Q: I have a nanobody designed against a target called Tail protein. How does the starting design sit on it?

Target: MEGEGIMAIEQIPLRAVPAQTVQVTLAGQPVTLYLRQLGGRQYLSASWAGQVLCDTVLMVNRSAILRVPYTGFIGDIAVNDTQGDEAPDYTGWGSRWQLLFNSEA

Starting design: QLQLVESGGGLVQAGGSMRLSCAASGSISRYLMGWHRQAPGKQRELVAAILGNVINYDDSVKGRFTISRDNTKNTVYLQMNSLKVEDTAVYYCARKSIFGRGRDDYWGQGTQVTVSS

Co-folded model of the target and the binder:
Amino acid sequence: MEGEGIMAIEQIPLRAVPAQTVQVTLAGQPVTLYLRQLGGRQYLSASWAGQVLCDTVLMVNRSAILRVPYTGFIGDIAVNDTQGDEAPDYTGWGSRWQLLFNSEA
Amino acid sequence: QLQLVESGGGLVQAGGSMRLSCAASGSISRYLMGWHRQAPGKQRELVAAILGNVINYDDSVKGRFTISRDNTKNTVYLQMNSLKVEDTAVYYCARKSIFGRGRDDYWGQGTQVTVSS
């Protein structure tokens, strides 16, 4: 399959709950994600291959979350608000807000 | 500077179909491409968006509108079927960054769609 026909974008499946641990493989990389809501705001922690990719990072709309070029992890994660430009709330995971991975980021 | 040019708008009777095109002067493959619309006296609202295989529609257009892209032509399409008078608006194409450090968004000039009863 040609590369320009594949975007390397994946939606990370989330449940609409205040806190969750998600284990997903992103571009062949097994990642553990921990999401939790504090004070009406969602925070992300992520680990891969025994490394901390991020620890309790505030999730905002349309901003790369990991930004860890020195770890060897390929790609990044960002939130997309499908209805506006607001930070995610747990009740909207999988509907209003999507968590996206881009292996080319 | 990236340019987005919409085309395909015009007058159509209710129940009819229309296809909008948005030609970009640069690559669209890594970006969220979207169609927004603005009716007179209303705020611009998202209609449909596509990033890779991830597609979103506003509830008012689900089942009637289809967004698609051709990355080799740097073009995004909006196929609008079963058009209603309420779909009358200026339709804008947008290219939005999702994974950037800042906002790198571009908008087209808009194309008028008028649905008559």

A: Mostly through CDR3. Numbering each chain sequentially, rather than by an antibody scheme, binder residues 96 to 105 gather around the target's N61 to S63 loop and the neighbouring strands. CDR2 meets target M7, I9 and T82, while binder R30 in CDR1 forms a salt bridge with target E104. All structures and binding effects here are computed, not measured.

Q: Binder F99, in CDR3, lies against target D76, I77, A78, L100, F101, N102 and A105. With F99R, does the binder become less sticky?

A: Yes, it is predicted to be far less sticky, and no reliable pose emerges. A flexible, charged side chain probably suits this largely nonpolar patch poorly.

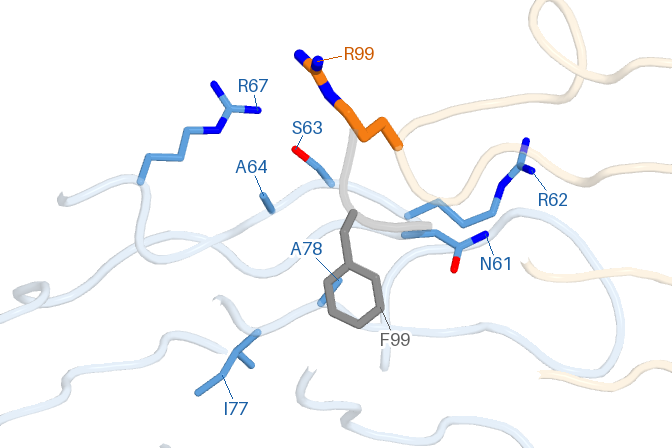
F99R laid onto the earlier pose, with the old side chain gray, the new one orange and target residues, including R62, I77 and A78, blue. In every panel, a dashed line is a polar contact in that particular model; the description keeps to bonds found in a majority of the models.

Q: Binder G52, in CDR2, only grazes target M7. Is G52I something I'd regret ordering?

A: Probably; predicted binding gets much worse. The binder's placement becomes uncertain, perhaps because this spot needs glycine's small size or backbone freedom.

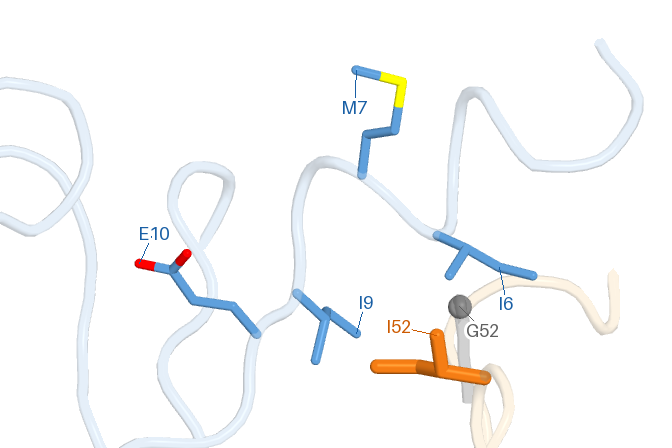
G52I beside target I6, M7, I9 and E10.

Q: Binder R103, in CDR3, hydrogen-bonds to the target's N61 backbone, rests against its R62 and pairs with its D85. Is R103Y likely to hurt the interaction?

A: Yes, it is expected to hurt. Tyrosine makes no lasting contact with the target. Arginine's salt bridge and hydrogen bond apparently outweigh any repulsion from target R62.

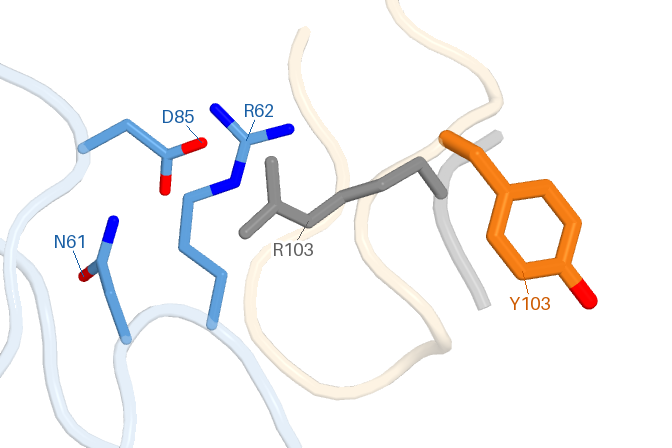
R103Y beside target N61, R62 and D85.

Q: Back at binder F99, on the patch around target A78, is binding gained or reduced with F99H?

A: Greatly reduced, in the prediction, with no dependable pose. Histidine keeps a flat ring, but one that is probably too small and polar for this surface.

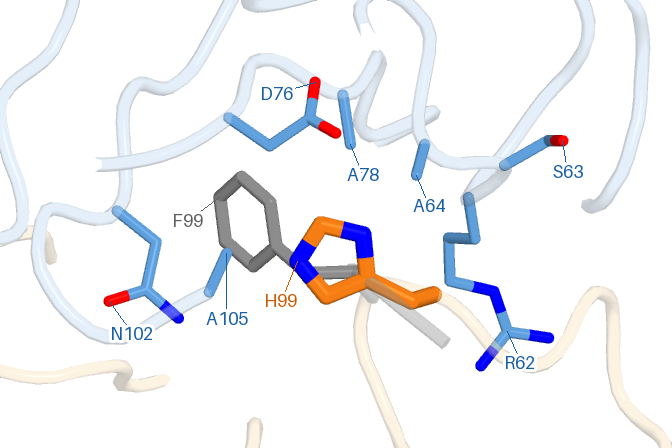
F99H among target A64, D76, A78 and N102.

Q: Binder I98, in CDR3, leans on target R62 and bonds backbone to backbone with target S63. Does I98Q make the binder less sticky?

A: Yes, far less as modelled, and the pose is unresolved. Glutamine has the same backbone groups, so isoleucine's branched, nonpolar side chain likely helps seat the loop.

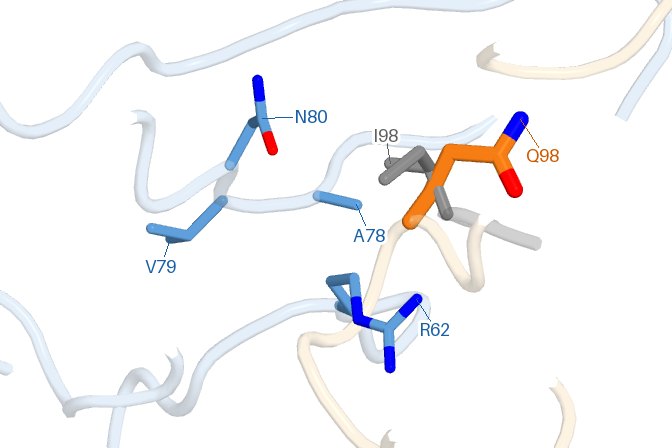
I98Q laid onto the earlier pose, near target R62, A78, V79 and N80.

Q: Binder S97, also in CDR3, hydrogen-bonds through its backbone to target R62. Would I regret ordering S97D?

A: No, it improves predicted binding, and this becomes the working design. D97 keeps that bond. Binder I98 now reaches target N80, and the backbones of binder F99 and G100 bond to target A64 and S63, respectively. Binder L51 eases off target M7, and binder K96 off target R62. A negative charge near that arginine may help the loop settle.

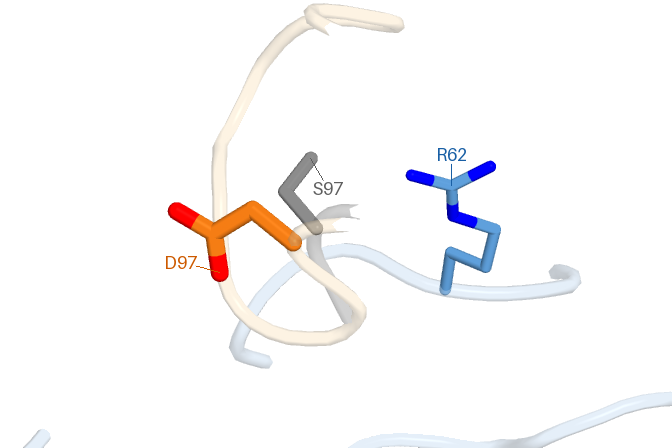
S97D beside target R62.

Q: Binder K96, in CDR3, now just brushes target R62. Is K96I likely to hurt?

A: Yes, the prediction is that it hurts badly. I96 presses on target R62 and binder I98 reaches target L100, but binder V54 leaves that leucine. The backbone bonds from binder D97 and F99 to target R62 and A64 also disappear, suggesting that lysine supports the loop's shape.

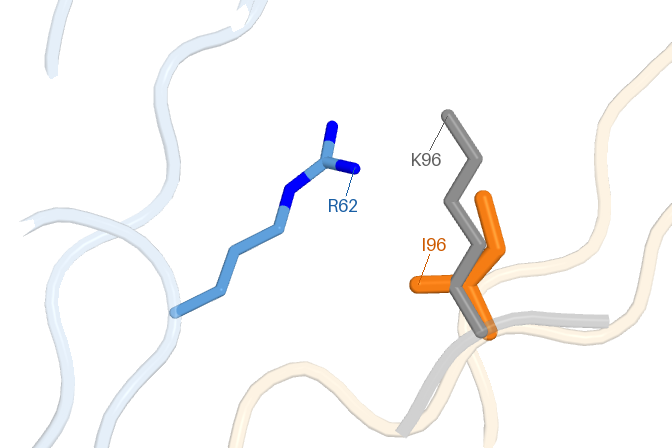
K96I beside target R62.

Q: Binder L51, in CDR2, rests on target I9. Is binding gained or reduced with L51F?

A: Gained, as computed, so L51F joins S97D in the working design. F51 touches both target I9 and L100, and binder F99 settles against target A64. The larger ring seems to bridge the nonpolar side chains well enough to offset two losses: binder V54's contact with target L100 and binder N56's hydrogen bond to target Q98.

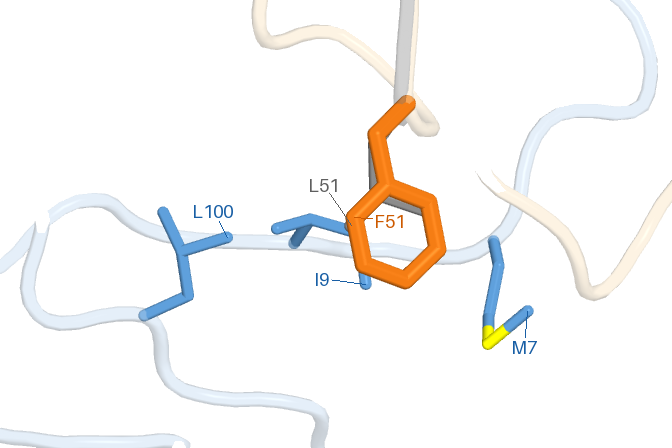
L51F with target M7, I9 and L100.

Q: Binder L32, in CDR1, scarcely reaches target N80. With L32F, does the binder become less sticky?

A: Yes, much less, by prediction. F32 does lie against target N80, and no other contact is lost, so the contacts don't explain the drop.

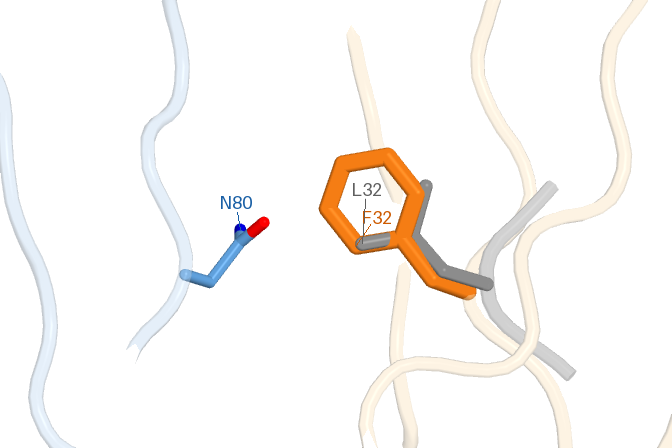
L32F beside target N80.

Q: Binder N56, in CDR2, sits against target T82. Is N56H a change I'd regret?

A: No, modelled binding improves, and the working design now carries S97D, L51F and N56H. Histidine sits against the same threonine. Its ring may fit there more snugly, but the contacts show no clear cause.

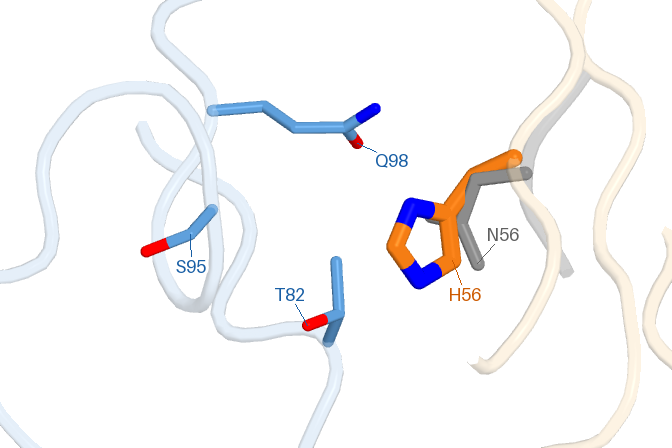
N56H with target T82, S95 and Q98.

Q: Binder K96 still only skims target R62. Is K96Q likely to hurt the interaction?

A: Yes, it is expected to hurt severely. Q96 skims that arginine too, but binder D97 loses its bond to it, and binder F99 loses both its bond and its packing with target A64. Even a polar replacement seems unable to hold the loop as lysine does.

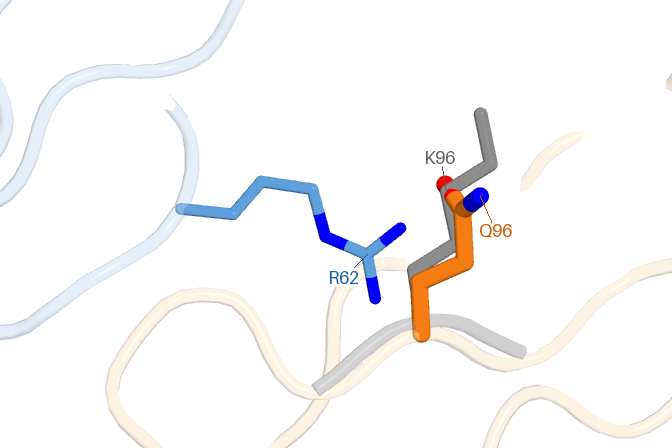
K96Q beside target R62.

Q: At that same lightly touching lysine, is binding gained or reduced with K96W?

A: Predicted binding is sharply reduced, and there is no trustworthy pose to inspect. Isoleucine, glutamine and tryptophan all remove a positive charge, which the loop may need to keep its shape.

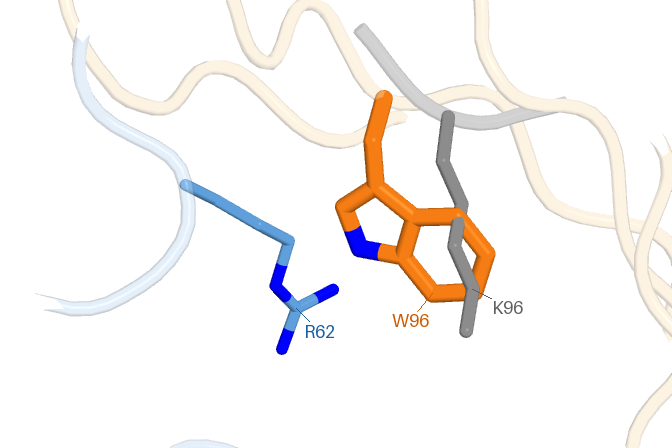
K96W beside target R62.

Q: Binder F99 now contacts target A64 as well as its original patch. Does F99L make the binder less sticky?

A: Yes, it is computed to be far less sticky, with no settled placement. Nonpolar character alone appears insufficient. Taken with arginine and histidine, this suggests the site needs phenylalanine's broad, flat shape too.

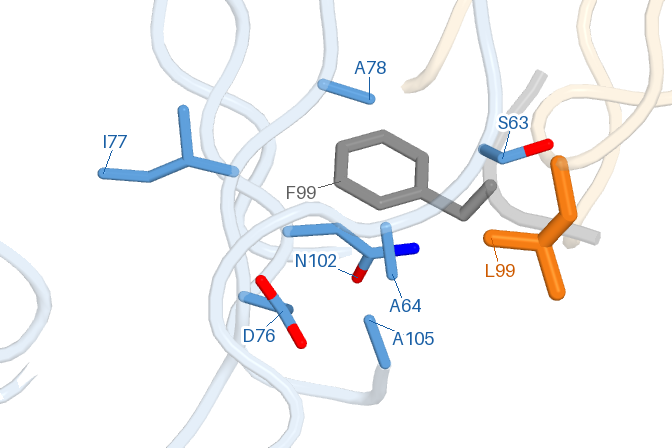
F99L laid onto the earlier pose, among target A64, D76, I77, A78 and N102.

Q: Binder F51 spans target I9 and L100. Would I regret going back with F51L?

A: Probably; predicted binding gets worse. Leucine keeps only target I9, and binder F99 no longer nestles against target A64. That supports the idea that the ring's reach matters, and F51 stays.

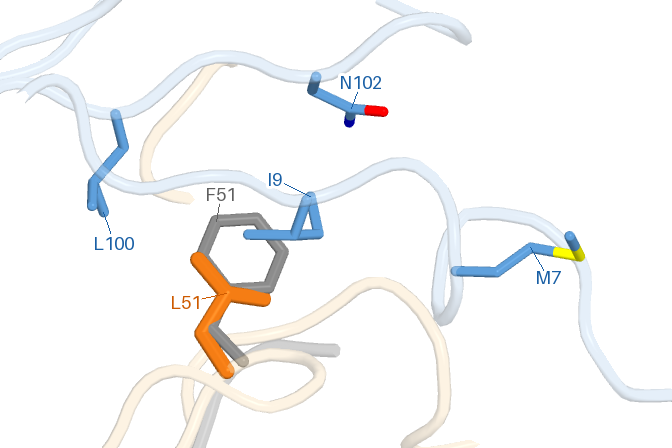
F51L with target M7, I9, L100 and N102.

Q: In the working design, binder G52 grazes target M7 and I9. Is G52A likely to hurt?

A: Yes, a great deal, according to the prediction. The binder shifts, leaving A52 just brushing target I6. New contacts form, including binder V54 on target T82, but binder R30, L46 and V54 lose their packing against target M7, T82 and I9, respectively. Even a methyl group seems to disturb the fit.

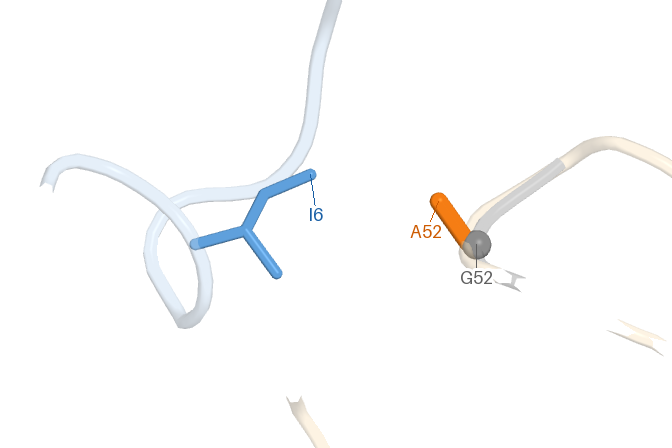
G52A near target I6, with the old binder laid onto the new pose.

Q: From the same glycine by target M7 and I9, is binding gained or reduced with G52V?

A: Greatly reduced, as modelled. The pose moves and the same contacts go, while V52 hardly meets target I6. Binder L32, V54 and H56 find target R62, T82 and the Q83 backbone, respectively, which apparently cannot replace the earlier fit.

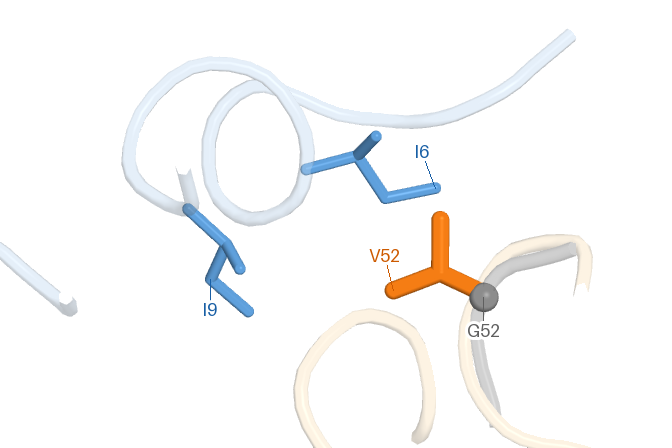
G52V near target I6 and I9, with the old binder laid onto the new pose.

Q: And if that glycine takes G52I, this time in the present working design, does the binder become less sticky?

A: Yes, it is again predicted to be far less sticky. I52 lies against target I6 and I9, and binder H56 against target Q83, but the binder shifts and sheds the same contacts. Binder K96 also comes close to the like charge of target R62. Crowding or backbone strain could explain every replacement of this glycine.

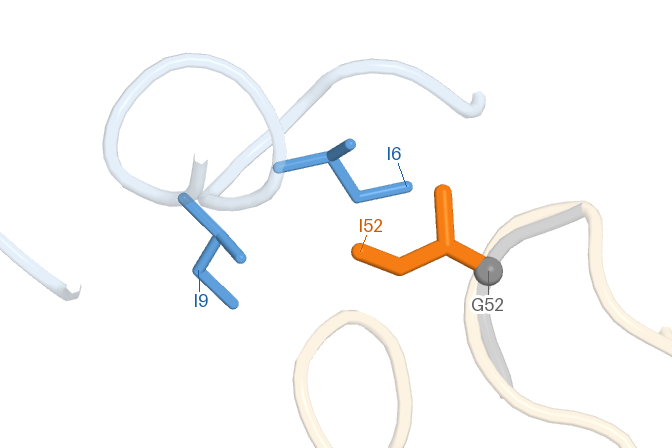
G52I near target I6 and I9, with the old binder laid onto the new pose.

Q: Which design comes out best overall?

A: The one carrying L51F, N56H and S97D. Its predicted binding is far better than the starting design's, and its interface is modelled with confidence.

Final design: QLQLVESGGGLVQAGGSMRLSCAASGSISRYLMGWHRQAPGKQRELVAAIFGNVIHYDDSVKGRFTISRDNTKNTVYLQMNSLKVEDTAVYYCARKDIFGRGRDDYWGQGTQVTVSS

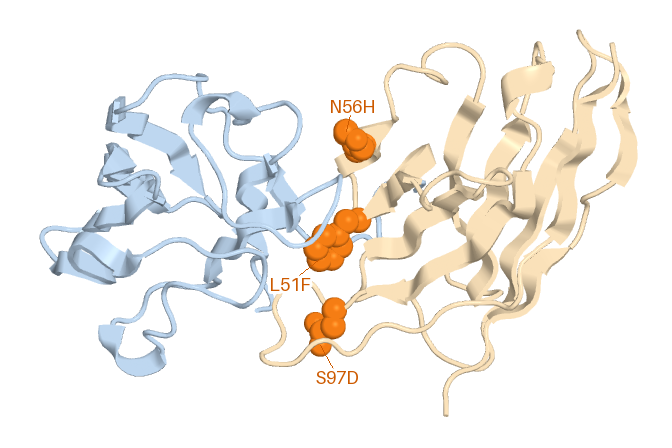
The whole final complex, with the target pale blue, the binder pale orange and the side chains from L51F, N56H and S97D as orange spheres.

Q: So what does this target want from a binder?

A: The predictions favor a CDR3 that hydrogen-bonds along the target's N61 to A64 loop and places phenylalanine at binder position 99 on the patch around target A78 and L100. Around that anchor, they favor branched, nonpolar I98, acidic D97 near target R62, and R103 reaching target D85. Binder D105 and R30 add salt bridges to target R62 and E104, though no change tests them.

In CDR2, they favor phenylalanine at 51 to span target I9 and L100, histidine at 56 against target T82, and glycine at 52.

They argue against giving up binder F99, I98 or R103, adding a side chain at 52, putting phenylalanine at 32, or replacing K96. Binder L32, G52 and K96 make little contact with the target, yet every replacement tried is predicted to bind far worse, so light contact should not be read as room to grow.